A small helical binder against an ANTAR domain-containing protein

A tryptophan on one of the target's helices was the landmark of this site, offering a broad ring to nonpolar side chains and an NH for hydrogen bonding. The target was an ANTAR domain-containing protein from Gammaproteobacteria, and the binder had 69 residues. All structures and binding effects described here were computed, not measured.

Target sequence: MTQKKLLLVSSNEKNLDRLSNILIKANCDVQTAESKEQALLISDQFTPDLVLLDNTYYNDDGSDLTQGLFESGTLFLFICQHEIEKISLTSNNPDKLLDLLPDINITLKWATDIRRLKETEQRYSKAIQTGRVVDVVIGILMERHNLQRESAFELLRQRARSERVQLRILAQEILDAEEKINAIRPK

Starting binder: SLEETKEELIRLINELLENPKDDTIRKLSKITGKDGDKYVDDYKSGKISAVKLIMRLRYDMNMFLAKNS

A model of the two together, with the target as the first chain:
């Protein structure tokens, strides 16, 4: 089971220490930040699975921190400052921490699901883009040589085999070359 | 209650992760006070991906819960 990476952000050092100790005991890899600037720097290097923010970072319009986390695709969860203090007062009773841990656990599960969905979308987008380039180049060959689509496709395939390159690589090279020619235009 | 609302938001996020339905997007947005019709239009037109939609709705959920805590 992969150790989860958590970043805790609070200007209250006492709350950071208390929550950090609890999460380390729960087998999490924990780093802390005392400011939004430190949080963004650490988030970039540490790449946390989840950022825990105390409510002092809440802003109706969003803050530089929450917007930066959103743009980088990092999930975050607000924790009330009084809840952190309450947990601190019961730090030798781990059962009361279970209320906080279910929210963290659910959010960490979502982070995993979203990462998998993102990877799937990227593979699908790459596959679609590859097919589109080949189709464009087939169209170019059809026009230049007055060929039917099947003949243009076979011509491209035969050339890719003879050059020992993948079809998509050859198609991209042809498209790049045509774009360079098209960029050289008469005044 | 806020706890019941939170449980409903969690259920709706789980539905989105399985399948981004228009009705689910609109229900989430209604609870968080956001324009669900805009989100649906952006998603269907391809302006935003399913990942970006879920991240945005999750962001809205966080902001709503923080505001009402």
């Amino acid at each position: 089971m992969t150790q989860k990476k958590l970043l805790l952000v609070s200007s209250n050092e006492k709350n950071l220490d208390r929550l950090s100790n609890i999460l380390i005991k729960a087998n999490c890899d924990v780093q802390t930040a005392e400011s939004k600037e430190q949080a963004l720097l650490i988030s970039d290097q540490f790449t946390p699975d989840l950022v825990l923010l105390d409510n002092t970072y809440y802003n109706d319009d969003g803050s530089d921190l929450t917007q930066g986390l959103f743009e980088s695709g990092t999930l975050f969860l607000f924790i009330c400052q009084h809840e952190i203090e309450k947990i601190s007062l019961t730090s030798n009773n781990p059962d009361k921490l279970l209320d906080l841990l279910p929210d963290i656990n659910i959010t960490l599960k979502w982070a995993t699901d979203i990462r998998r969905l993102k990877e799937t979308e990227q593979r699908y987008s790459k596959a679609i883009q590859t097919g589109r380039v080949v189709d464009v180049v087939i169209g170019i060959l059809m026009e230049r040589h007055n060929l039917q689509r099947e003949s243009a496709f076979e011509l491209l395939r035969q050339r890719a085999r003879s050059e020992r390159v993948q079809l998509r690589i050859l198609a991209q090279e042809i498209l790049d070359a045509e774009e360079k020619i098209n960029a050289i235009r008469p005044k | 209650s806020l706890e019941e609302t939170k449980e409903e938001l969690i259920r709706l996020i789980n539905e989105l992760l399985e399948n981004p339905k228009d009705d689910t997007i609109r229900k989430l947005s209604k609870i968080t006070g956001k324009d669900g019709d805009k989100y649906v239009d952006d998603y269907k037109s391809g302006k935003i991906s399913a990942v970006k939609l879920i991240m945005r709705l999750r962001y809205d959920m966080n902001m709503f819960l923080a505001k009402n805590s």

The binder's first helix met the target's Trp110 through Ile10, Ile13, Asn14 and Leu17. Its fourth helix stretched from the target's Leu117 and Glu121, past Ile114 and Trp110, to an aromatic patch formed by Tyr58, Phe70, Phe76 and Phe78. Each design was compared with the reference, the best design up to that point.

V51Y was called better for predicted binding. Early in the fourth helix, the binder's Val51 had rested against the target's Leu117, Lys118 and Glu121. Tyrosine gave up side-chain contact with Glu121 but reached Ile114, while keeping the backbone hydrogen bond to Glu121. The ring probably covered more nonpolar surface, and this design became the reference.

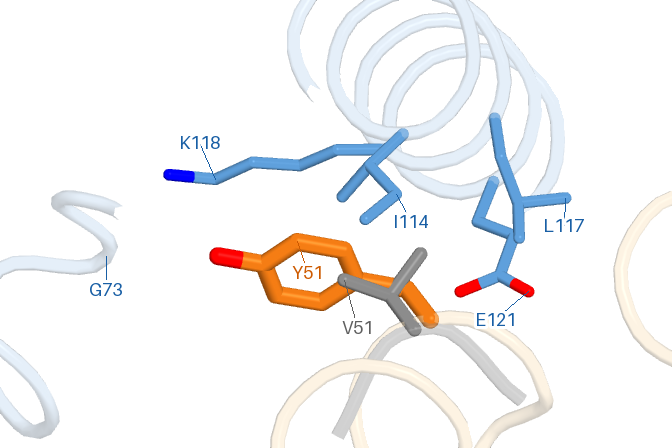
V51Y near the target's Ile114, Leu117, Lys118 and Glu121, with the old side chain gray, the new one orange and target residues blue. Only one of the repeated predictions is pictured each time, with dashes for its possible hydrogen bonds; the description keeps to bonds found in a majority of the models.

For K6Y with R56Y, the model indicated severely impaired binding. The binder's Lys6 had formed a salt bridge with the target's Asp103, and its Arg56 had lain against Phe70. The variant could not be placed reliably on the target. Losing the charge pair was a plausible cause, though either swap could have been responsible.

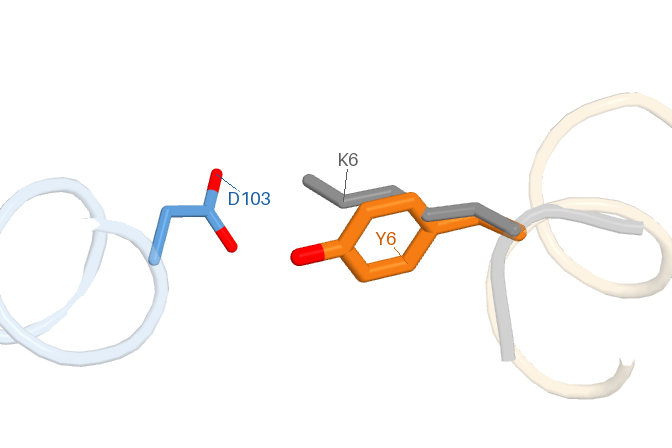
K6Y beside the target's Asp103, with the variant laid onto the earlier design's pose.

Were the binder to take on I10T and S49Y, the predicted result would be little change in binding. Threonine, branched like isoleucine but smaller, still touched the target's Trp110. In the binder's loop, Tyr49 hydrogen-bonded to the target's Ser125, whereas Ser49 had bonded to Glu121. One polar partner had replaced another, and neither swap was retained.

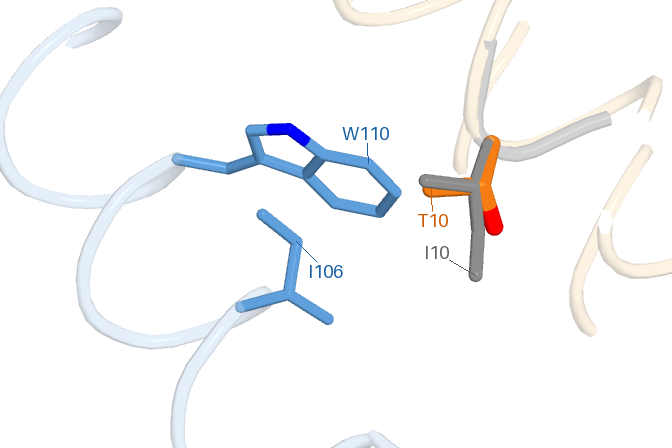
I10T beside the target's Ile106 and Trp110.

For the I54L and A66L variant, the modelled interface bound worse. The binder's Leu54 met the target's Ile114 as isoleucine had, but Leu66 touched only Phe78, where alanine had also touched Tyr58. The binder's Met55 left Ile114 for Phe70 and Thr74, and its Tyr59 lost Thr66. The altered shapes may have disturbed the seating of the fourth helix, and both were discarded.

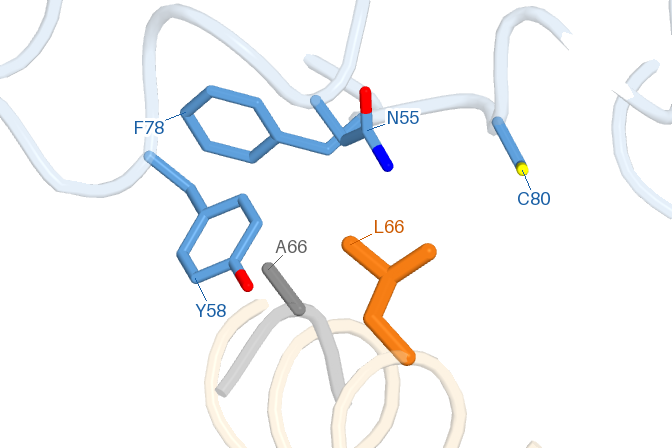
A66L among the target's Asn55, Tyr58, Phe78 and Cys80.

L17K with A66S drew a prediction of far worse binding. The binder's Leu17 had lain against the target's Trp110 and Asp113, while lysine only grazed the tryptophan. Ser66 kept Phe78 but lost Tyr58. The binder's Ile10 and Ile13 also came away from Trp110, suggesting a loosened hold on the ring, although neither swap could be blamed alone.

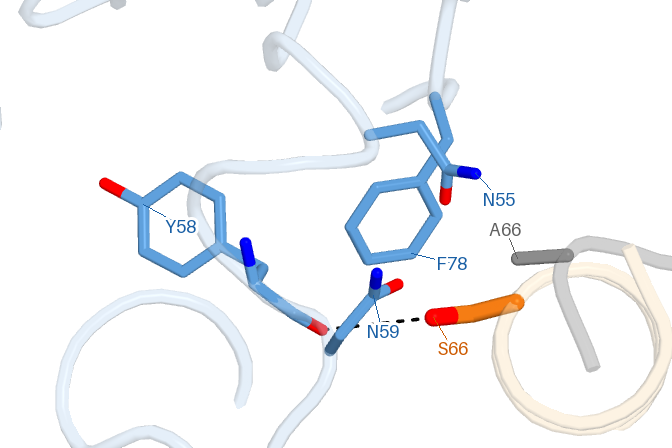
A66S among the target's Asn55, Tyr58, Asn59 and Phe78.

The model's verdict on A50R was essentially unaltered binding. At the start of the fourth helix, arginine touched the target's Leu117 as alanine had. It formed no salt bridge with nearby Glu121, and the backbone hydrogen bonds from binder positions 50 and 51 to that glutamate disappeared. The reference stayed as it was.

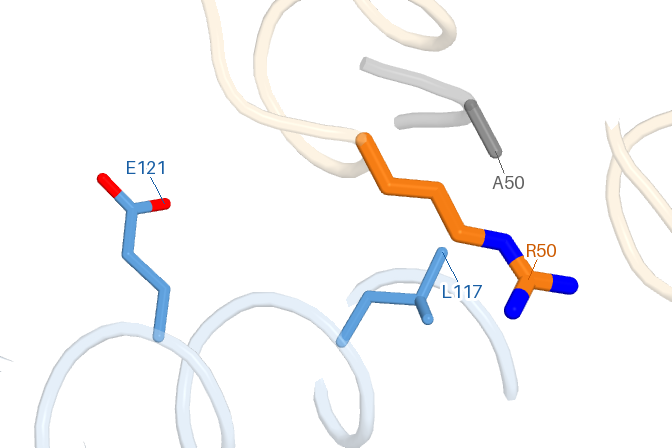
A50R near the target's Leu117 and Glu121.

Were L17K and Y59I introduced together, a large loss of binding would be expected. The binder's Tyr59 had hydrogen-bonded to the target's Thr66 and Gln67 and nestled against Phe70 and Phe76. Isoleucine reached only Leu75 and Phe76, and Lys17 found no lasting partner. The binder shifted, with Ile10 and Asn14 losing Trp110, so both helices appeared to suffer.

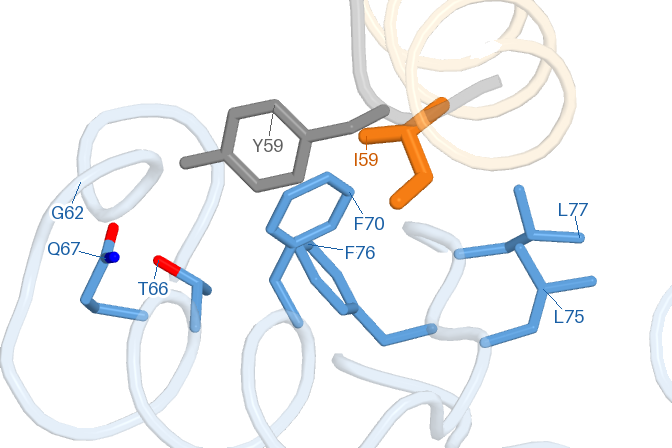
Y59I among the target's Thr66, Gln67, Phe70, Leu75 and Phe76.

With A50R and Y59F, the computed interface bound about as well as the reference, which was kept. The binder's Arg50 again touched Leu117. Phe59 could not hydrogen-bond to the target's Thr66 or Gln67, yet its ring still met Thr66, Phe70 and Phe76. Since A50R alone had been neutral, the tyrosine hydroxyl appeared dispensable.

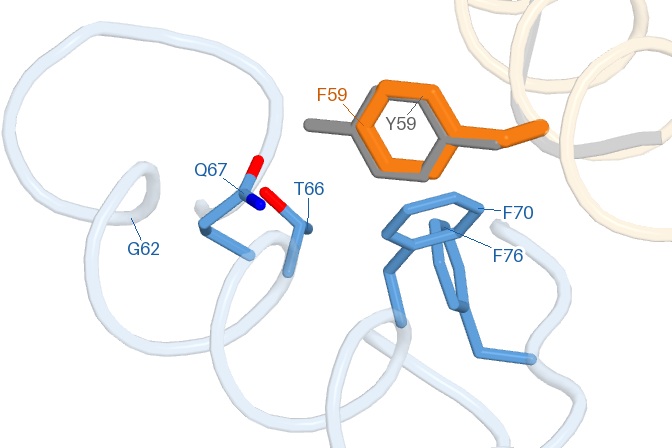
Y59F among the target's Thr66, Gln67, Phe70 and Phe76.

N14Y was judged worse for predicted binding. The binder's Asn14, in the first helix, had hydrogen-bonded to the target's Trp110, whereas tyrosine merely leaned against it. This lone swap suggested that a small, well-placed polar group was worth more here than another aromatic ring, and asparagine stayed.

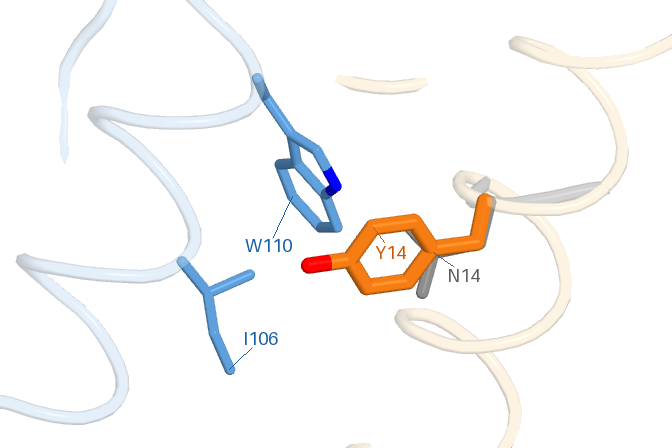
N14Y beside the target's Ile106 and Trp110.

For K6N with Y51E, the calculation pointed to greatly impaired binding and gave no trustworthy arrangement of the complex. Asparagine could not replace the salt bridge from the binder's Lys6 to the target's Asp103. Glutamate removed the ring that had covered Ile114, Leu117 and Lys118, and would have put a negative charge near Glu121. Either could have contributed.

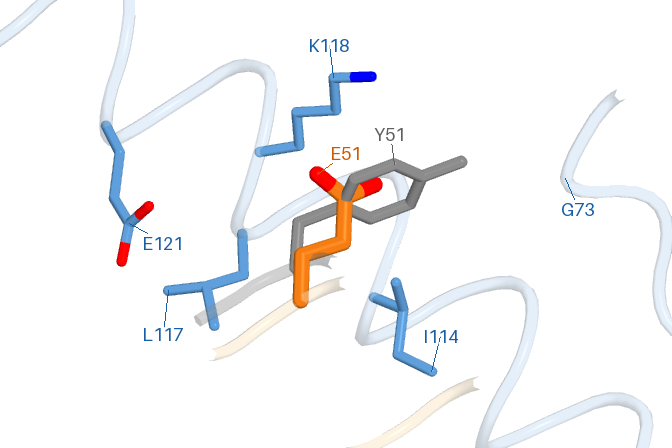
Y51E near the target's Ile114, Leu117, Lys118 and Glu121.

Were the binder to carry M63I, no real change in binding would be predicted. Late in the fourth helix, Met63 had lain against the target's Tyr58 and Phe78, which the shorter isoleucine only brushed. The binder's Arg58 gained a hydrogen bond to Thr107, perhaps offsetting the loss. Methionine was kept.

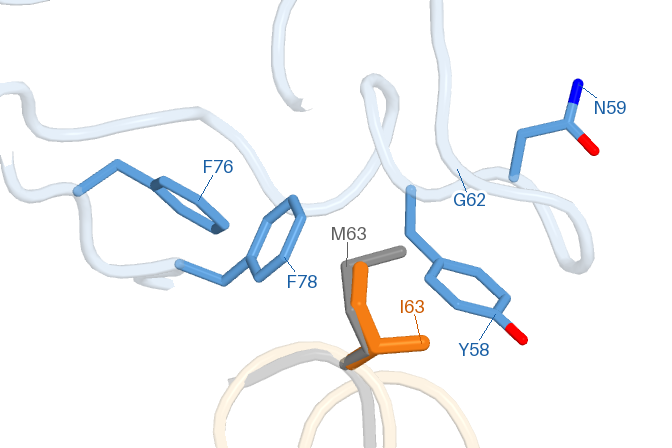
M63I near the target's Tyr58, Phe76 and Phe78.

For the A50V and N62Q variant, the modelled interface bound better. The binder's Asn62 had hydrogen-bonded to the backbone of the target's Phe76. Glutamine, one carbon longer, touched Phe76 and Leu77 and bonded to the backbone of Phe78. Val50 scarcely met Leu117, and backbone bonds to Glu121 gave way to a salt bridge from the binder's Lys52. The credit could not be divided, and both swaps entered the reference.

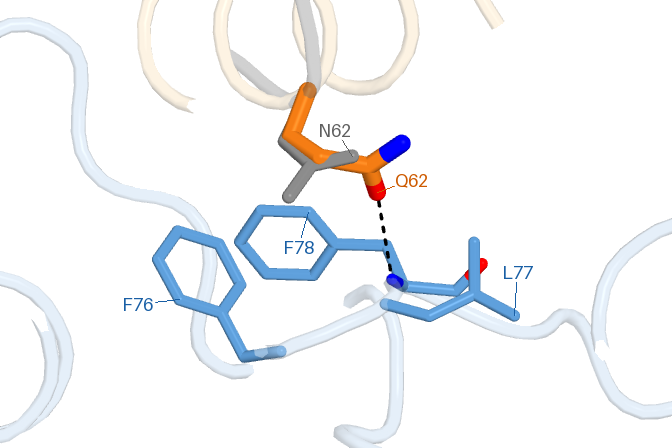
N62Q along the target's Phe76, Leu77 and Phe78.

Y51V with R58I was rated better for predicted binding. The binder's Arg58 had touched the target's Trp110 and, in the reference, hydrogen-bonded to the backbone of Phe76. Isoleucine lay against both Leu75 and Trp110, plausibly suiting this nonpolar spot better than a charge did. Val51 traded Ile114 for Glu121, and the new bonds from the binder's Lys52 and Gln62 were lost. Because tyrosine had earlier beaten valine, R58I was the likelier source of the gain, though it was never tested alone. This design became the reference.

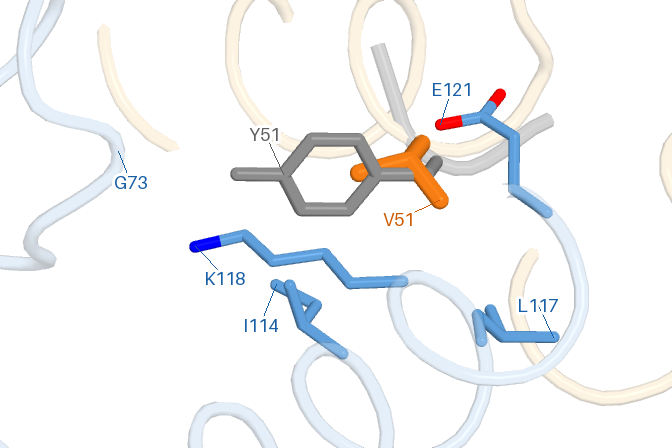
Y51V near the target's Ile114, Leu117, Lys118 and Glu121.

The model returned impaired binding for L17K with Y59Q. This time the binder's Lys17 stayed against the target's Trp110 and formed a salt bridge with Asp113, but it also approached the like charge of Lys109. Gln59 kept Phe70 and Phe76 while losing Thr66. Charge repulsion or the missing ring may have outweighed the salt bridge, and neither swap was adopted.

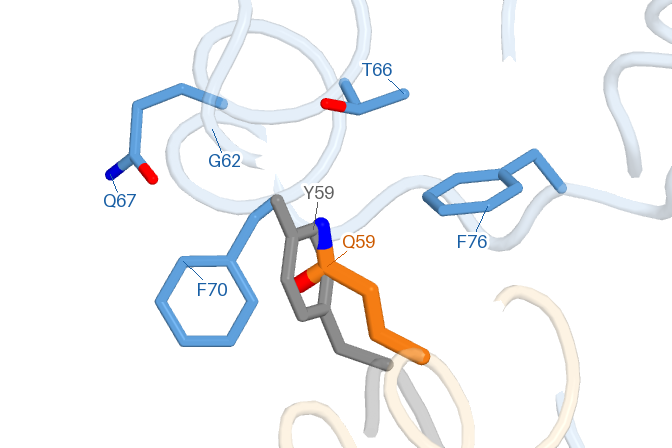
Y59Q among the target's Thr66, Gln67, Phe70 and Phe76.

Were the binder to take on Q62F and M63K, the expected result would be a large loss of binding. Its Phe62 added the target's Phe78, Thr107 and Trp110 to glutamine's partners, but Lys63 kept only Tyr58, losing methionine's contacts with Phe76 and Phe78. The binder's Tyr59 also lost its hydrogen bond to Thr66. A charge beside the aromatic patch, or crowding by the new ring, could have been at fault.

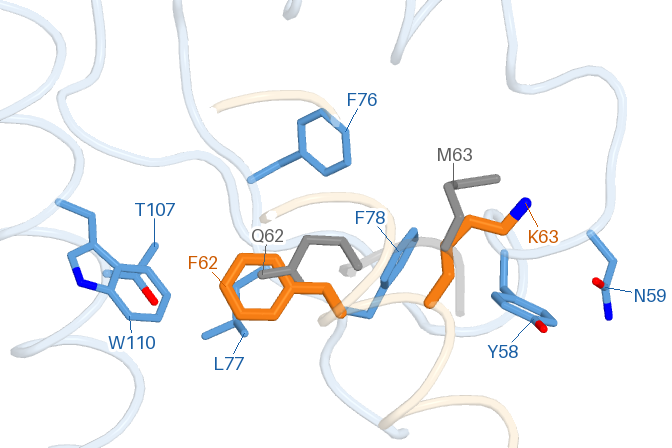
Q62F and M63K among the target's Tyr58, Phe76, Leu77, Phe78, Thr107 and Trp110.

The best design overall was the one produced by Y51V with R58I. With position 51 back at valine, it differed from the start by A50V, R58I and N62Q. It was predicted to bind far better than the starting binder, and its interface was modelled with confidence.

Final binder: SLEETKEELIRLINELLENPKDDTIRKLSKITGKDGDKYVDDYKSGKISVVKLIMRLIYDMQMFLAKNS

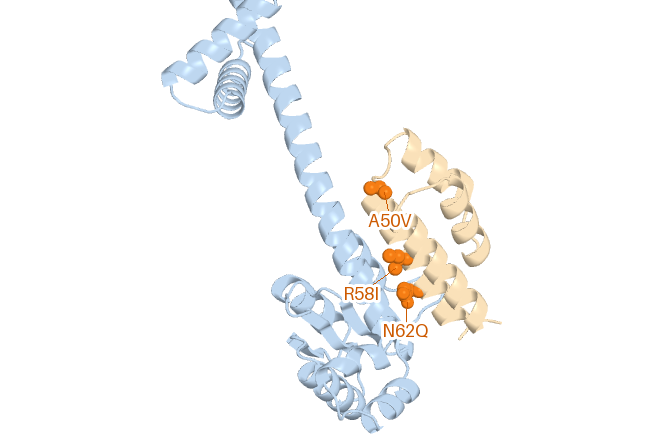
The whole final complex, with the target pale blue, the binder pale orange and the side chains that differ from the start as orange spheres.

The predictions favored a largely nonpolar surround for the target's Trp110, supplied by the binder's Ile10, Ile13, Leu17, Ile58 and Met61, with Asn14 providing a hydrogen bond. Along the fourth helix they favored valine or tyrosine at 51 against Leu117, Ile54 and Met55 against Ile114, and an aromatic ring at 59, with or without a hydroxyl, against Phe70 and Phe76. Glutamine at 62, a nonpolar side chain at 63 and alanine at 66 suited the target's strand and aromatic patch. Lysine at 6 was favored opposite Asp103, while binder positions 49 and 50 appeared tolerant.

The predictions disfavored tyrosine at binder position 14. On the less certain evidence of paired swaps, they also argued against removing Lys6, losing the ring at 59, replacing Ala66, combining Phe62 with Lys63, and placing lysine at 17 or glutamate at 51, where nonpolar side chains had met the target.